Interviewer: How does a binder hold a surface that mixes exposed greasy side chains with charges and bare backbone? The target is a ThiS family protein from Moorella: MKVHVNFYGFLQAAAGTMKVILDLEAPANLVALWQQLAVRYPQLDGKDPAAILAVSLNGRRLGPEQWDDIYLRDGDQVDIFSIMSGG

The starting design is an 86-residue minibinder: NHPSRRFARRHLKFFLKGAKELVRKGRFTVDDVIEIWLEHYGFSPEKIEDLIAKVRRESAGLSLEEKLRVLSEGLYEFVDENFPGD

The two are predicted to dock like this:
């Protein structure tokens, strides 16, 4: 499945891009999405996503407690925003 | 356990810059912004709901830009009331 990821704020600099389309093997949740992003963008690795990210799925905010339970679908749009100030 | 008021106000300034943009783009609501900020600092659900209710009342019937101003003012006031001085 293809998932559209938009990066905002500090995450744009860390990823080196404003957006990416990921090809994920179903089934995949937001935890799996982040794991693949951390492999692809090493500057994201080692960070605790629950502590630093706000995530919106198709315009709906998902708290960290939901990331393991909500499964992605082909064509989903995920917006990722850093809560921490850019350095 | 909270940082100084000065640090929190500085962090809030940078946070709001990005957060308001996302509200304007329809990616987050005003309520989402309050939840994100207060949850990050570990404030109780009760405090979160109280601030949400206050901002909703004060911004009722206002334009989006005026709602964002009320949001910002509410968060800065919250920082002044709930983070230590010095």
């Amino acid at each position: 499945m293809k998932v559209h990821v938009n990066f905002y704020g500090f995450l744009q600099a860390a990823a080196g891009t404003m957006k990416v389309i990921l090809d994920l093997e179903a089934p995949a949740n937001l935890v799996a999405l982040w794991q693949q992003l951390a492999v692809r963008y090493p500057q994201l690795d080692g960070k605790d996503p629950a502590a630093i990210l706000a995530v919106s799925l198709n315009g709906r905010r998902l708290g960290p407690e939901q990331w393991d339970d909500i499964y992605l679908r082909d064509g989903d749009q995920v917006d990722i925003f850093s809560i921490m100030s850019g350095g | 356990n909270h940082p100084s008021r000065r640090f929190a106000r500085r962090h809030l300034k940078f946070f709001l810059k990005g957060a308001k943009e996302l509200v304007r783009k329809g990616r987050f609501t005003v309520d989402d912004v309050i939840e994100i900020w207060l949850e990050h600092y570990g404030f109780s659900p009760e405090k979160i709901e109280d601030l949400i209710a206050k901002v909703r009342r004060e911004s009722a019937g206002l334009s989006l830009e005026e709602k964002l101003r009320v949001l910002s003012e509410g968060l800065y006031e919250f920082v002044d009331e709930n983070f230590p001085g010095d």

Designer: It has to cover the target's Tyr8, Phe81 and Ile83 while accommodating its Arg61, Asp79 and flexible tail. Two binder helices and their connecting loop face this site. All structures and binding outcomes here are computed estimates; none has been measured.

Interviewer: True or false: G18L changes binding very little.

Designer: False; predicted binding improves. Gly18, in the binder's first helix, only grazes the target's Phe81. Leucine packs against Tyr8 and Phe81, probably filling empty space, although binder Phe14 loses contact with target Ser85. This becomes the running best.

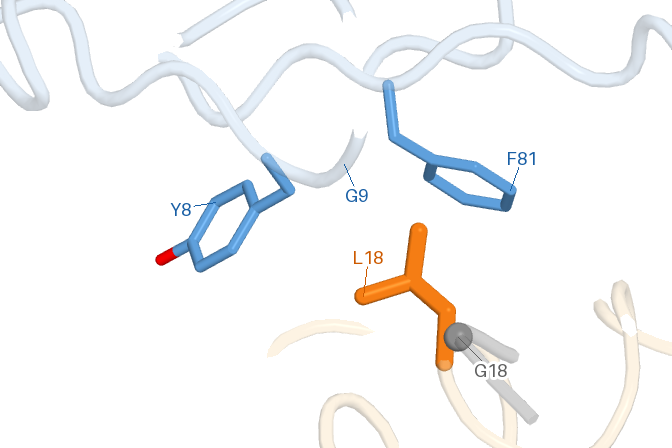
G18L near target Tyr8, Gly9 and Phe81, with the old side chain gray, the new orange and target residues blue. Throughout, dashed lines are the polar contacts of just the one model drawn; a bond that most other predictions lack is treated as absent in the text.

Interviewer: What happens to affinity with H11Y?

Designer: Predicted affinity falls sharply. The binder's His11, also in the first helix, hydrogen-bonds to the backbone of target Ile83 and rests on Ser85. Tyrosine yields no reliable complex, perhaps because it cannot reproduce that bond.

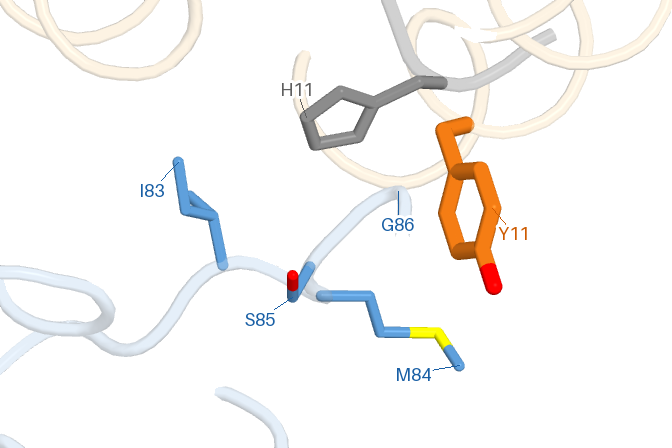
H11Y beside target Ile83, Met84 and Ser85.

Interviewer: Rate F28H: helps, hurts, or neutral?

Designer: It hurts badly in the prediction. From the binder's loop, Phe28 contacts target Ala54, Val55, Ser56, Arg61 and Phe81. Histidine is smaller and more polar, likely a poor cover for this patch, and the docking becomes uncertain.

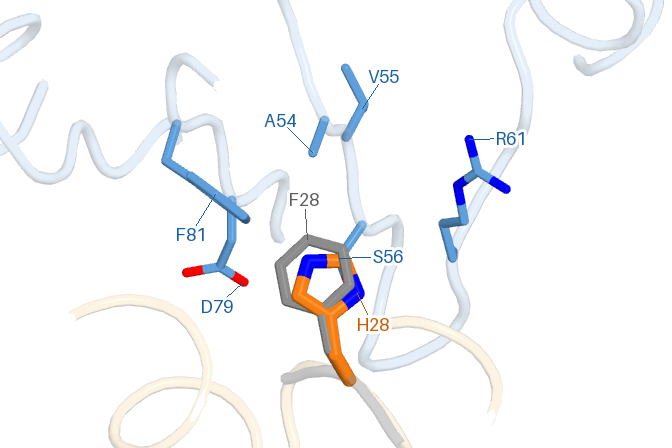
F28H laid onto the earlier pose, near target Ala54, Arg61 and Phe81.

Interviewer: Statement: H11F would impair recognition. True?

Designer: True; predicted recognition is severely impaired, with no dependable pose. Phenylalanine lacks the ring nitrogens of binder His11. Together with tyrosine, this suggests that aromatic bulk cannot replace the hydrogen bond to the target's backbone.

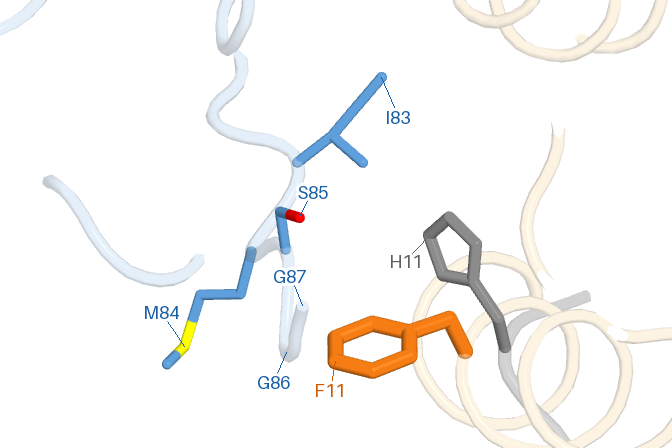
H11F beside target Ile83, Met84 and Ser85.

Interviewer: Does F7N+I36A disrupt association?

Designer: Yes, predicted association is heavily disrupted, and placement is unresolved. Binder Phe7 only brushes target Ser85, whereas Ile36, in the second helix, packs on Ala54, Arg61 and Ile83. Losing that packing is a plausible cause, but the edits aren't separated.

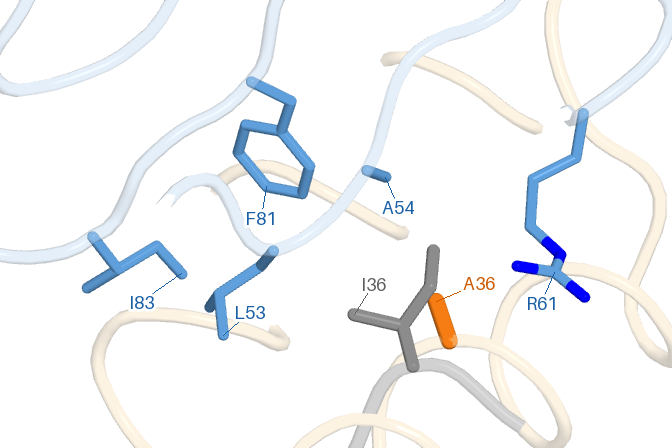
I36A near target Ala54, Arg61 and Ile83.

Interviewer: Does R27N weaken or strengthen the grip?

Designer: It greatly weakens the modelled grip. Arg27, in the binder's loop, forms a salt bridge with target Asp79 and bonds through its backbone to Ser56. Short, neutral asparagine cannot make that bridge, which may explain why no convincing pose emerges.

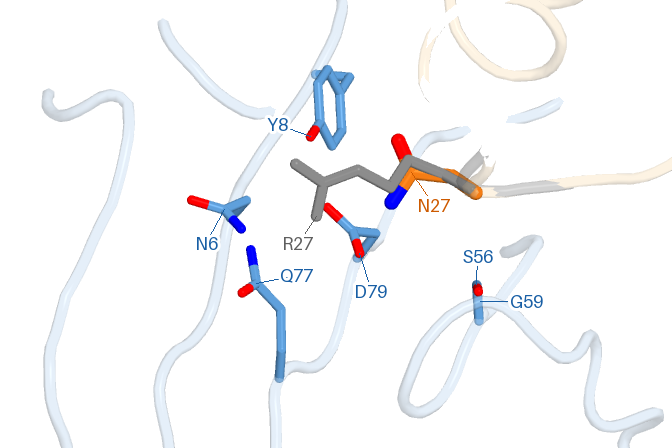
R27N laid onto the earlier pose, near target Ser56 and Asp79.

Interviewer: True or false: compared with the running best, G26Y changes binding very little.

Designer: False; predicted binding deteriorates drastically, without a credible complex. Binder Gly26 hardly meets target Gly59, so contacts explain little. The loop may need a backbone shape that glycine adopts easily.

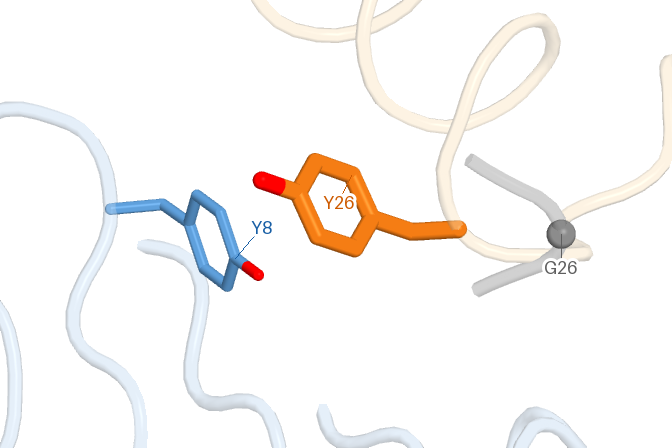
G26Y with target Tyr8.

Interviewer: What happens to affinity with F15W+R27N?

Designer: Computed affinity drops steeply, leaving the arrangement uncertain. Phe15, in the binder's first helix, sits on target Phe81 and Ile83. Tryptophan might crowd them, but R27N is very damaging alone, so F15W cannot be judged.

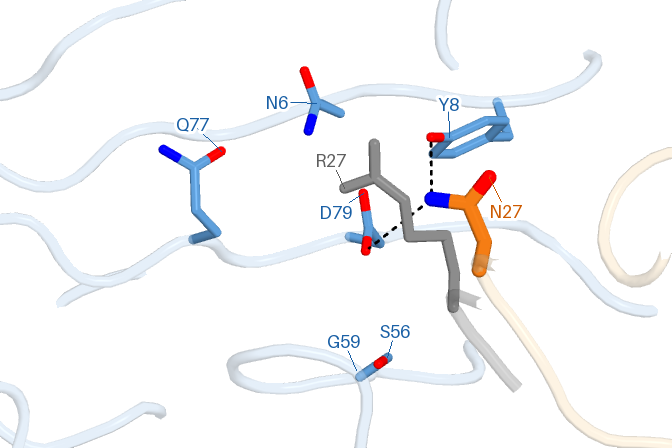
R27N near target Ser56 and Asp79.

Interviewer: Rate L18A+E39G: helps, hurts, or neutral?

Designer: It is predicted to hurt considerably, with no trustworthy pose. Alanine trims the binder side chain covering target Tyr8 and Phe81. Glycine removes Glu39's salt bridge to target Arg61 and may loosen the second helix. Either could matter.

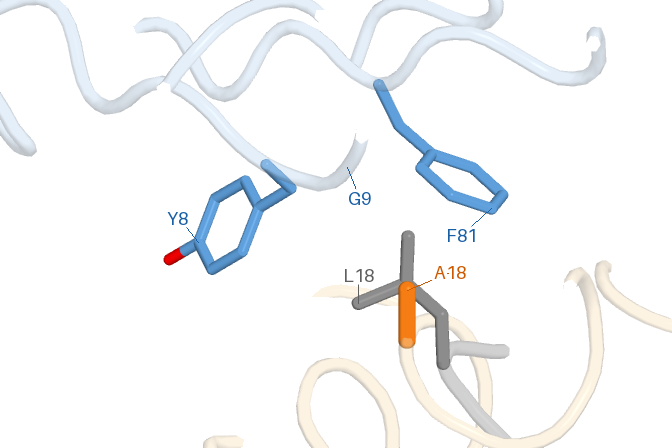
L18A near target Tyr8, Gly9 and Phe81.

Interviewer: Statement: F14E+H40Y would impair recognition. True?

Designer: Not true; predicted recognition improves. Binder Phe14 merely skims target Met84, while glutamate hydrogen-bonds to Ser85 and the Gly86 backbone, suiting that polar tail. In the binder's second helix, His40 packs on target Ile83, and tyrosine reaches Met84 too. Neither edit earns sole credit, and both join the running best.

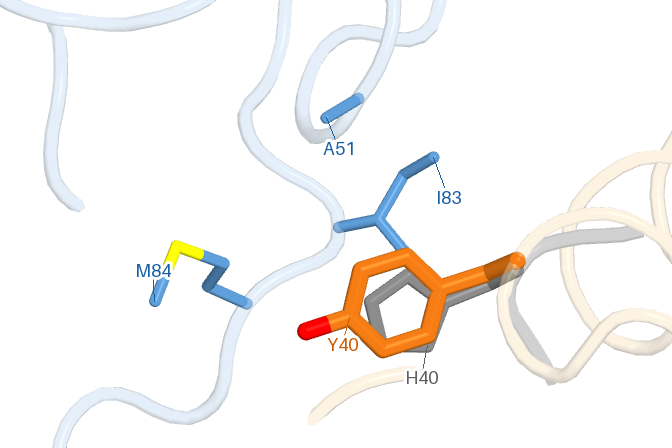
H40Y near target Ala51, Ile83 and Met84.

Interviewer: Does K25R+Y40L disrupt association?

Designer: Yes, severely in the model, which finds no secure pose. Binder Lys25, in the first helix, has scant contact with target Tyr8, and arginine preserves its charge. I suspect the loss of the Tyr40 ring from target Ile83 and Met84, though the pair cannot establish that.

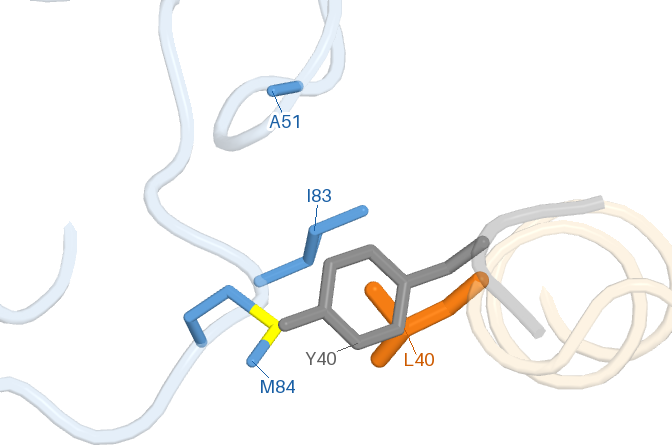
Y40L near target Ala51, Ile83 and Met84.

Interviewer: Does F28M weaken or strengthen the grip?

Designer: The predicted grip is far weaker, and the pose unreliable. Methionine is hydrophobic but flexible. Taken with histidine, this suggests binder position 28 needs a flat, nonpolar ring between target Arg61 and Phe81.

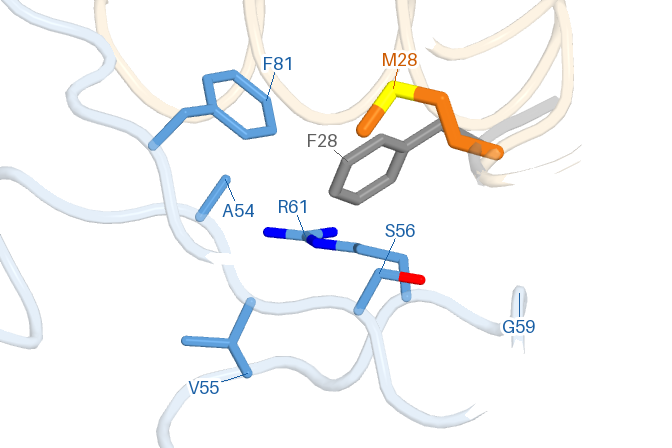
F28M near target Ala54, Arg61 and Phe81.

Interviewer: True or false: Y40V changes binding very little.

Designer: False; computed binding deteriorates markedly, with no settled placement. Valine is probably too short to span target Ile83 and Met84 as binder Tyr40 does, and it is less suited to a helix.

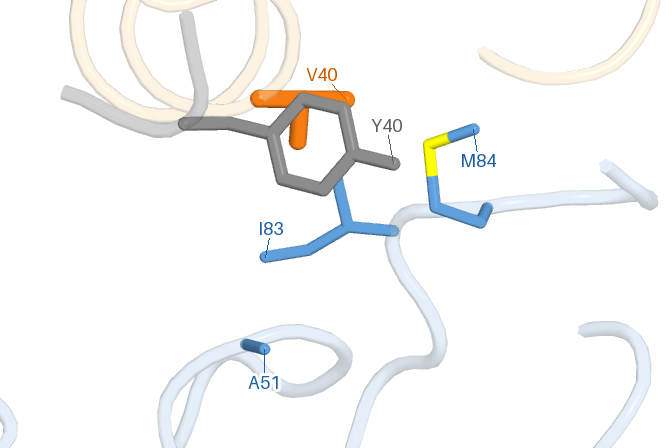
Y40V near target Ala51, Ile83 and Met84.

Interviewer: What happens to affinity with I36W?

Designer: Expected affinity plunges, and the complex is poorly defined. Binder Ile36 nestles against target Ala54, Arg61 and Ile83, where tryptophan likely has too little room.

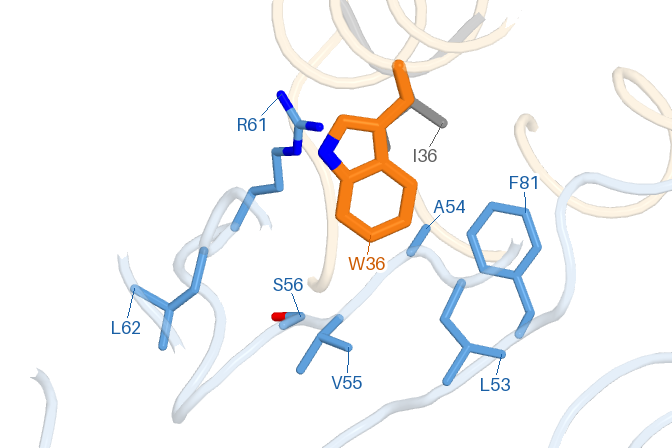
I36W laid onto the earlier pose, near target Ala54, Arg61 and Phe81.

Interviewer: Rate L18D+Y40K: helps, hurts, or neutral?

Designer: It hurts greatly in the prediction. Binder Asp18 keeps target Phe81 but loses Tyr8, and Lys40 keeps Ile83 but loses Met84. Elsewhere, binder His11 stops packing on Ile83, while Phe7 gains Ser85. Charges against greasy surfaces are probably costly, though each edit's share is unknown.

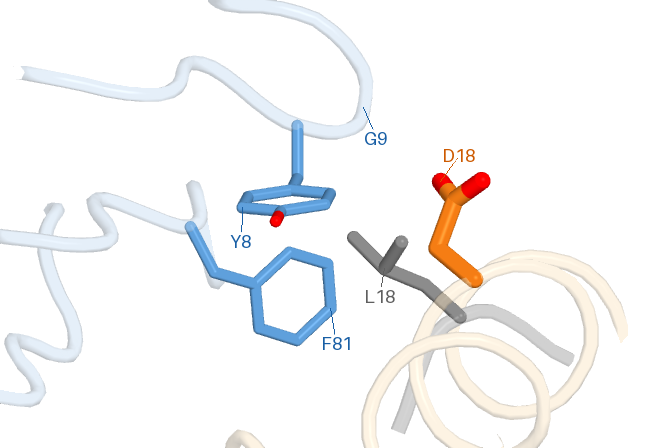
L18D near target Tyr8, Gly9 and Phe81.

Interviewer: Statement: L22W would impair recognition. True?

Designer: True; modelled recognition suffers badly, with no clear docking. Leu22, in the binder's first helix, already lies against target Tyr8 and Phe81, so a bulky double ring may push the partners apart.

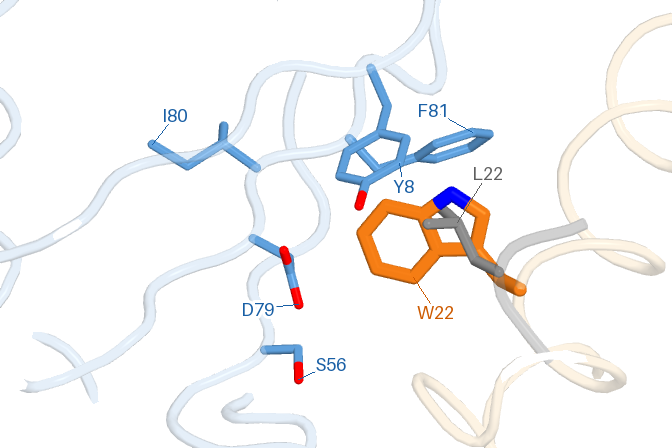
L22W near target Tyr8, Asp79 and Phe81.

Interviewer: Does R27K disrupt association?

Designer: No, predicted association is promoted, and the edit is kept. Like arginine, binder Lys27 packs on target Asp79, forms the salt bridge and bonds through its backbone to Ser56. These unchanged contacts don't explain the gain, but the contrast with asparagine suggests a long, positive side chain matters.

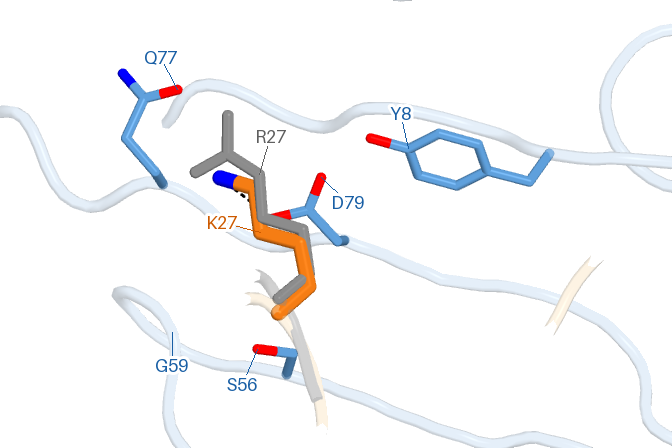
R27K near target Ser56 and Asp79.

Interviewer: Which design comes out best overall?

Designer: The one with F14E+G18L+K27 in place of Arg27 and H40Y, that is, F14E+G18L+R27K+H40Y: NHPSRRFARRHLKEFLKLAKELVRKGKFTVDDVIEIWLEYYGFSPEKIEDLIAKVRRESAGLSLEEKLRVLSEGLYEFVDENFPGD

It is predicted to bind far better than the start, with a confidently modelled interface. Here binder Leu18 packs on target Gly9 instead of Tyr8 and Phe81, so its exact seating is uncertain.

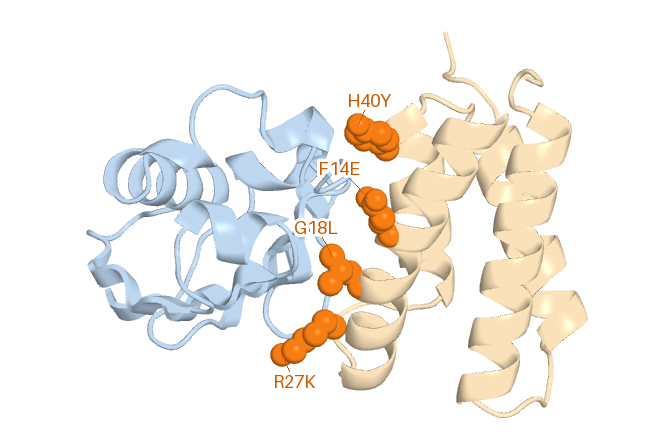
The final complex, target pale blue and binder pale orange, with side chains that differ from the start as orange spheres.

Interviewer: What does this target want from a binder?

Designer: The predictions favor closely fitted nonpolar side chains: binder Phe15, Leu18 and Leu22 around target Tyr8, Gly9 and Phe81, with Phe28 and Ile36 over Ala54 and its neighbours, and Tyr40 across Ile83 and Met84.

Around these they favor matched polar partners: binder His11 for the target's Ile83 backbone, Glu14 for Ser85 and Gly86, Lys27 for Asp79, and Glu35 and Glu39 for Arg61. Support for Phe15 and the glutamates comes from contacts and combined edits only.

They favor keeping the binder's Gly26, His11 and Phe28, and avoiding tryptophan at 22 or 36, a short neutral residue at 27, a small one at 40, and probably charges on the greasy patches.